# Designing a minibinder for the iron-only hydrogenase system regulator

How do you grip a site made of an exposed strand edge beside largely polar helices? Backbone groups need hydrogen-bond partners, and charged side chains are costly to take out of water. That is the problem posed by the iron-only hydrogenase system regulator from Bacillota.

Target sequence: MDGKYCQVVIVELPQREEQAPKVQDVFTKYGTCILTRQGVHDLNNNMGVITLSVRAEDEYMDEFSKELSAIPGVRVNVVKTGCY

Starting 94-residue binder: HLREFLEIRSEHAISRITVAPDGTLRLDLVSSPRNFDASPDGDKFFRLVDEFGAKHPDVRSTHNATRNGRASFTAKVTDAQARDFLALARERLR

Every structure and effect here is computed, not measured.

Initially, binder strand 4 and its flanking loops run along target Leu35 to His41, while binder helix 1 faces the target's helical surface. Below, target residues are labelled as such; all others are the binder's. Each mutant is made from, and compared with, the current lead, the best design so far.

## Phe46 to Asp, Pro57 to Glu, Arg60 to Glu

Modelling suggests that this mutant binds far more loosely than the start. Helix residue Phe46 originally rests against target Gln24 and Arg37, while loop residues Pro57 and Arg60 meet target His41 and Leu43. No reliable complex emerges, so both the lost ring and the added negative charge remain suspects.

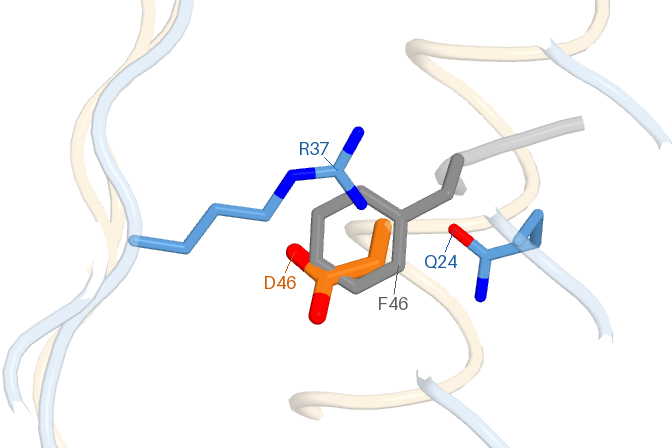
Phe46 to Asp near target Gln24 and Arg37, with the old side chain gray, the new orange and target residues blue. The close-ups each come from a single predicted structure, whose polar contacts are dashed; the description keeps to bonds found in a majority of the models.

## Phe46 to Leu, Ala54 to Lys

Consider this pair, which is predicted to worsen binding greatly. Leucine stays hydrophobic but lacks a flat ring, and lysine replaces a small helix residue touching target Glu17. Opposite charges might attract there, but the binder's placement is too uncertain to tell.

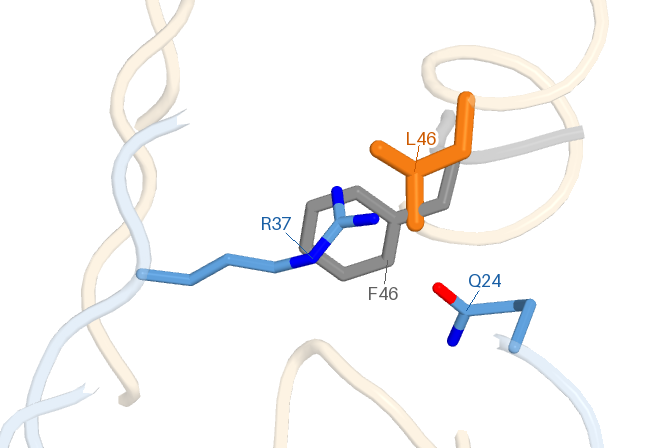
Phe46 to Leu near target Gln24 and Arg37.

## Arg47 to Gln, Gly53 to Val

Predicted engagement after these helix changes is comparable to the lead's, and neither is kept. Gln47 loses the salt bridge to target Asp25. Val53 trades a backbone hydrogen bond to target Arg16 for packing against target Arg16 and His41, while binder Asp43 gains a hydrogen bond to target Thr28. Gains and losses may cancel.

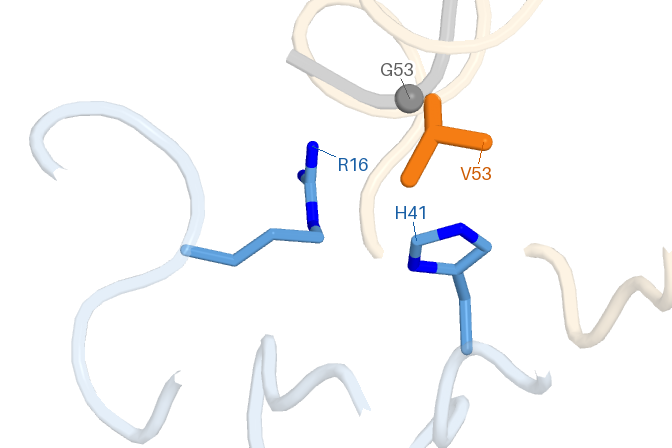
Gly53 to Val near target Arg16 and His41.

## Asp43 to Ala, Phe46 to Tyr, Arg47 to Glu

These changes go into helix 1, and the computed outcome is a steep decline. Tyr46 keeps the ring's partners, Ala43 loses only glancing contacts, and Glu47 gives up the bridge to target Asp25. Repulsion between those acids is plausible, though not isolated.

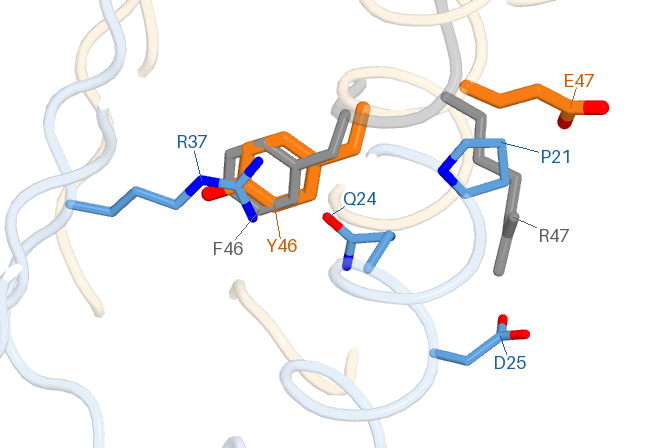
Phe46 to Tyr and Arg47 to Glu near target Pro21, Gln24, Asp25 and Arg37.

## Arg47 to Thr, His63 to Glu

The predicted outcome is a loss of binding strength. The bridge to target Asp25 disappears again. On strand 4, Glu63 still pairs with the backbone of target Gly39, but hydrogen-bonds to target His41 instead of Arg37. Binder Pro57 and Val59 lose their bonds to that histidine.

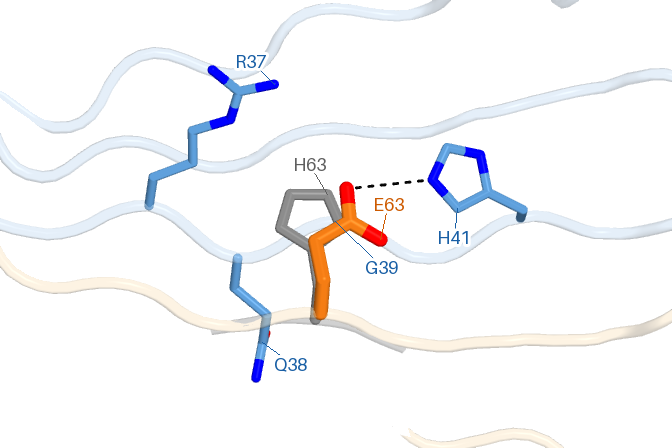
His63 to Glu near target Arg37, Gln38, Gly39 and His41.

## Val49 to Leu, Asp58 to Lys

This mutant's predicted affinity rises above the lead's. Contacts don't explain it: before and after, helix position 49 has no consistent target partner and loop position 58 only grazes target Leu43. Both changes carry forward into the current lead.

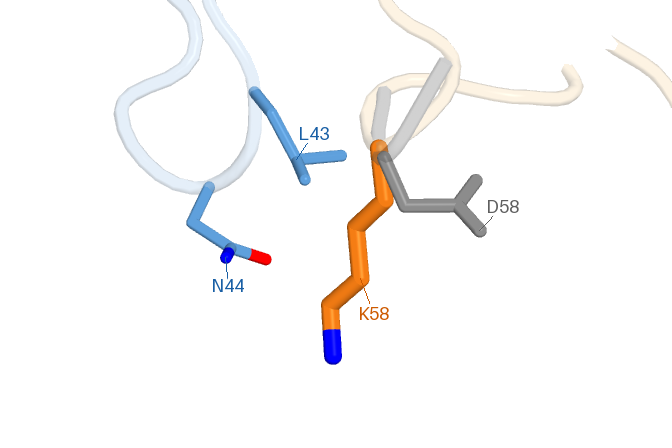
Asp58 to Lys near target Leu43 and Asn44.

## His63 to Asn, Arg67 to Val

The modelled complex suggests that this pair loosens binding. Loop residue Val67 preserves the contacts with target Leu35. Asn63 holds target Gly39 but releases target Arg37, and neighbouring Asn64 loses its hydrogen bond to target Gln38. Histidine may span this stretch better.

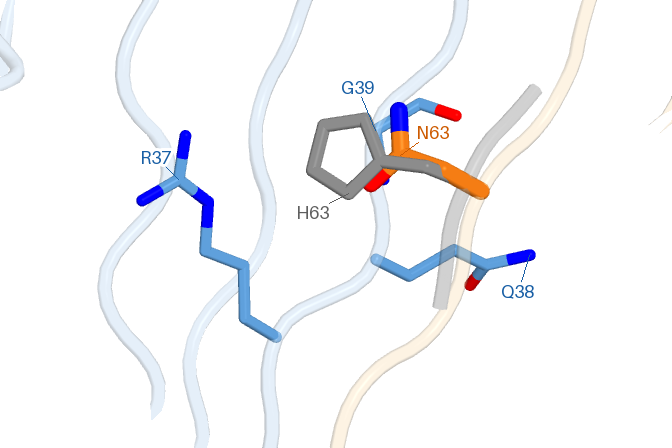
His63 to Asn near target Arg37, Gln38 and Gly39.

## Asp50 to Trp, Pro57 to Lys, Ser61 to His

Take this trio, which is expected to worsen binding. From the helix, Trp50 adds contacts with target Glu17 and Pro21. Lys57 forms a salt bridge to that glutamate, and strand residue His61 leans on target His41. These additions don't explain the decline, though burying polar groups may carry a cost.

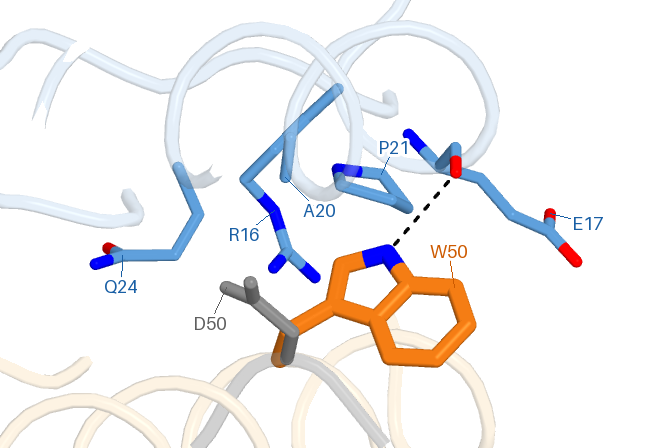
Asp50 to Trp near target Arg16, Glu17, Ala20, Pro21 and Gln24.

## Pro57 to Gly, Ala65 to Glu, Arg67 to Lys

Computed engagement is sharply reduced. In the lead, these positions make backbone hydrogen bonds to target His41, Arg37 and Leu35, respectively. The mutant cannot be placed with confidence; a floppier loop or a crowded strand might disturb the pairing.

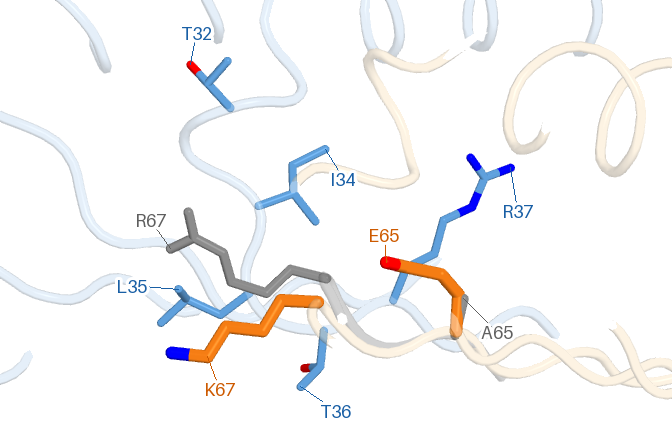
Ala65 to Glu and Arg67 to Lys near target Thr32 and Ile34 through Arg37.

## Ala54 to Asn, Thr62 to Asn

Asparagine enters helix and strand, and predicted binding declines. Asn54 gains a hydrogen bond to target Arg16, but position 62 largely withdraws from target Val40, and binder Asp50 leaves target Ala20. The new bond apparently cannot offset the pair's costs.

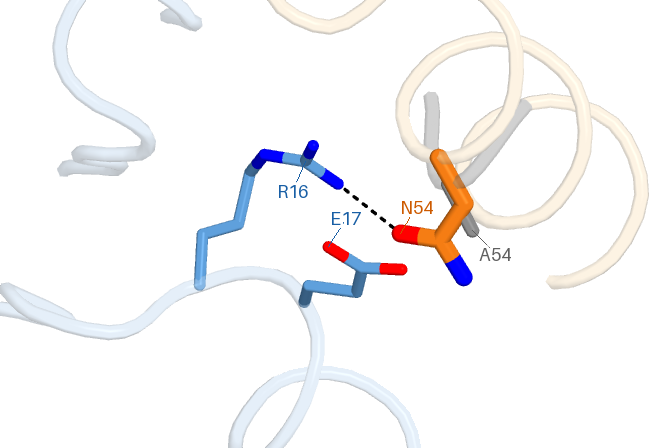
Ala54 to Asn near target Arg16 and Glu17.

## Ser61 to Pro, Arg67 to Pro

The modelled result is a large loss of binding. Pro61 retains a backbone bond with target His41, but Pro67 loses the one with target Leu35, consistent with proline's missing amide hydrogen. Binder Pro57 and Asn64 also shed hydrogen bonds.

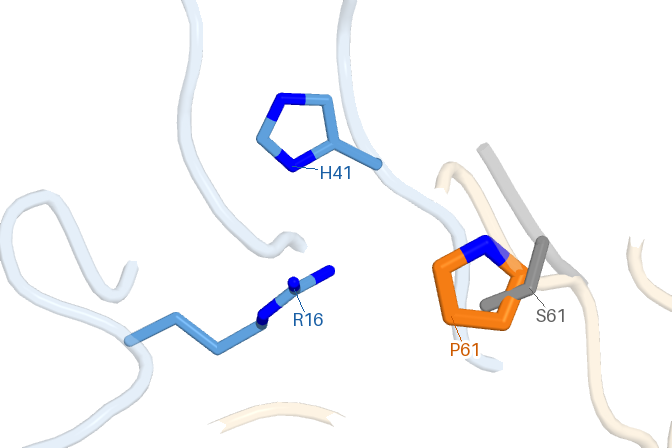
Ser61 to Pro near target Arg16 and His41.

## Lys58 to Gln, Ala65 to Val, Arg67 to Tyr

Predicted affinity falls far below the lead's. Backbone pairing survives at positions 65 and 67, Val65 adds packing against target Arg37, and Gln58 settles against target Leu43. The contacts offer no clear cause.

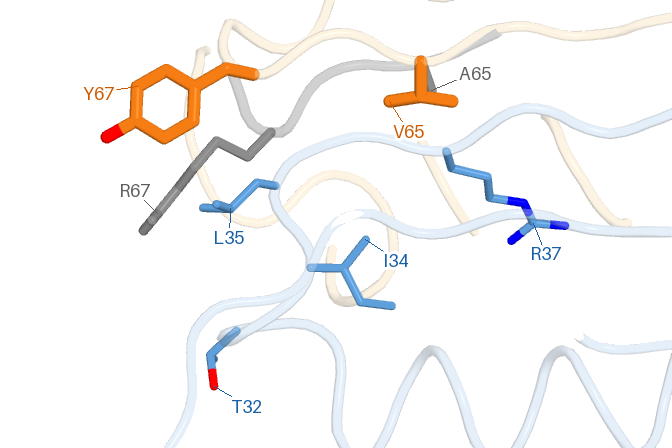
Arg67 to Tyr and Ala65 to Val near target Thr32, Ile34, Leu35 and Arg37.

## Ala38 to Tyr, Phe46 to Asp, Val59 to Ile

Modelling suggests much looser binding, with no trustworthy arrangement of the complex. Loop residue Ala38 normally sits against target Gly31, where tyrosine may not fit. The ring at 46 is also gone, and Val59, a backbone partner of target His41, is altered, so blame cannot be assigned.

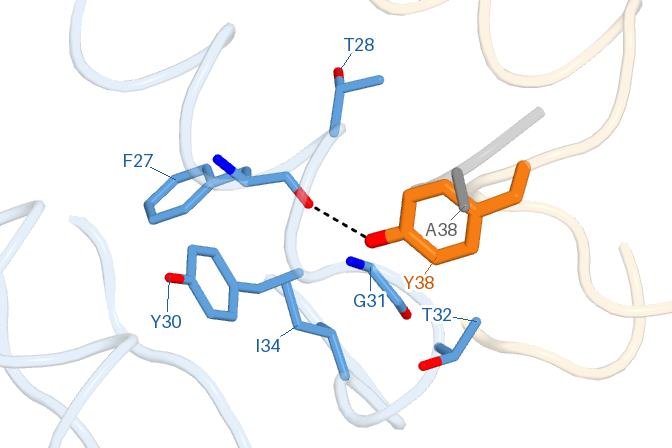
Ala38 to Tyr near target Phe27, Thr28, Tyr30, Gly31, Thr32 and Ile34.

## Asp37 to Gly, Ser61 to Val, Arg67 to Gln

Consider this combination, predicted to weaken binding severely. Val61 and Gln67 keep their backbone bonds. Loop position 37, however, gives up its salt bridge to target Arg37 and its packing against target Gly31 and Ile34, perhaps leaving that patch uncovered.

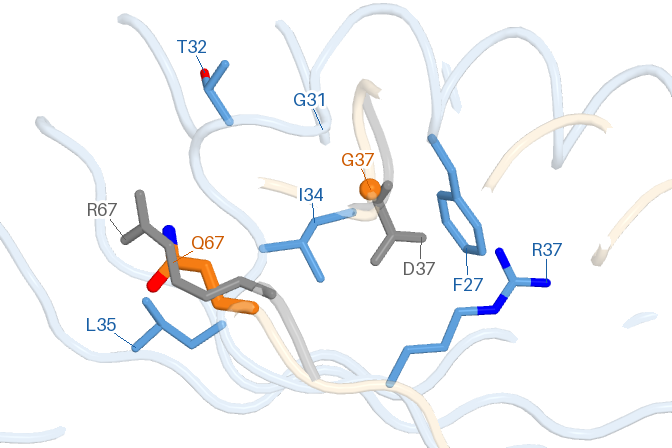
Asp37 to Gly and Arg67 to Gln near target Phe27, Gly31, Thr32, Ile34, Leu35 and Arg37.

## Asp37 to Ala, Phe46 to Met, Arg60 to Met

Modelled engagement is greatly reduced. Both methionines keep their predecessors' partners, while Ala37 retains only target Ile34. Binder Asp50 also leaves target Ala20. A short side chain at 37 or a flexible one at 46 could be responsible.

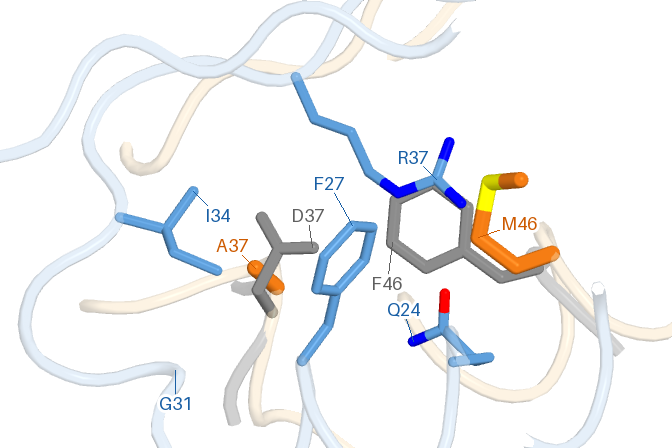
Asp37 to Ala and Phe46 to Met near target Gln24, Phe27, Gly31, Ile34 and Arg37.

## Asn35 to Ser, Phe46 to Val, Pro57 to Gly

These side chains all shrink, and computed binding declines steeply. Loop residue Ser35 swaps contact with target Thr32 for a hydrogen bond to the backbone of target Gly31. Val46 no longer reaches target Arg37, and Gly57 loses the bond to target His41, possibly through added flexibility.

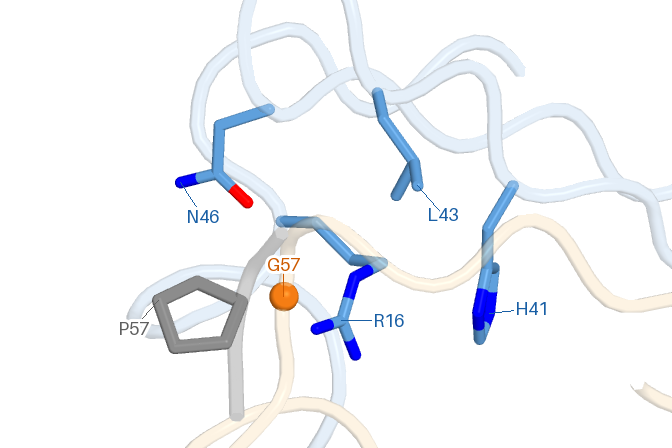
Pro57 to Gly near target Arg16, His41, Leu43 and Asn46.

## Asp37 to Met, Thr62 to Ala, Ala80 to Glu

The predicted outcome is a gain in binding, and all three changes join the current lead. Met37 forfeits the salt bridge but lies across target Gly31, Ile34, Thr36 and Arg37. Ala62 only brushes target Gly39 and Val40, and Glu80 in helix 2 makes no lasting target contact. Broader nonpolar coverage by methionine is a plausible cause, though it is never tested alone.

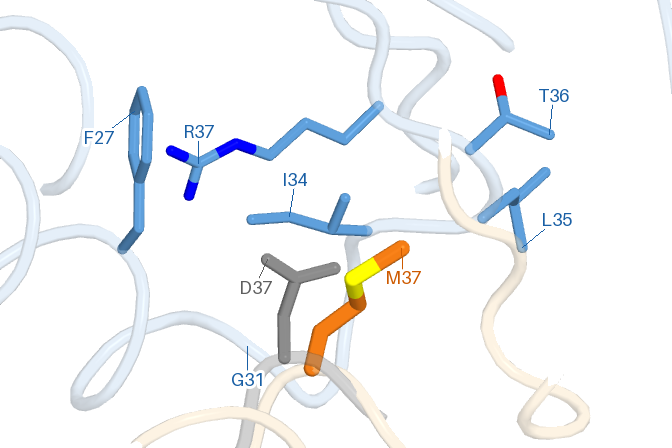
Asp37 to Met near target Phe27, Gly31 and Ile34 through Arg37.

## Arg60 to Pro, Leu86 to Ile

Expected affinity roughly matches that of the current lead, which stays in place. Pro60 exchanges packing against target Asp42 for faint contact with target His41 and Leu43, suggesting a tolerant loop position. Position 86 in helix 2 has no steady target partner either way.

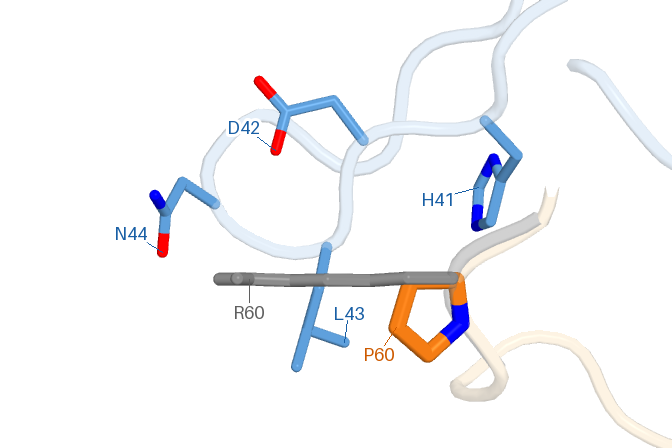
Arg60 to Pro near target His41, Asp42, Leu43 and Asn44.

## The resulting design

The best design combines Asp37 to Met, Val49 to Leu, Asp58 to Lys, Thr62 to Ala and Ala80 to Glu. It is predicted to bind far better than the start, with a confidently modelled interface.

Final sequence: HLREFLEIRSEHAISRITVAPDGTLRLDLVSSPRNFMASPDGDKFFRLLDEFGAKHPKVRSAHNATRNGRASFTAKVTDEQARDFLALARERLR

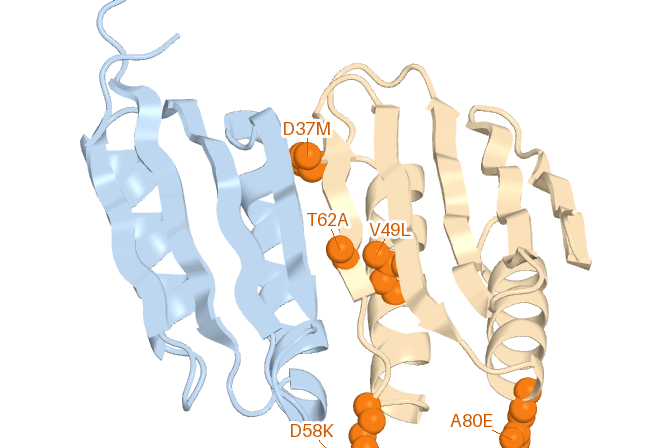
The whole final complex, with the target pale blue, the binder pale orange and changed side chains as orange spheres.

## What this target wants

The predictions favor backbone pairing from binder Ser61, His63, Ala65 and Arg67 to target His41, Gly39, Arg37 and Leu35. Around target Arg37, they favor histidine at binder position 63, phenylalanine at 46 and a long nonpolar side chain at 37. Small Ala38 and rigid Pro57 appear worth keeping. Arg47 complements target Asp25, although one mutant with glutamine there holds level.

Because the changes come in groups, the cautions apply to combinations. Those that fare poorly include replacing Phe46 or His63, shortening residue 37, placing an acid at 47, enlarging Ala65 and putting proline at the pairing positions. Extra contacts alone do not guarantee better predicted binding.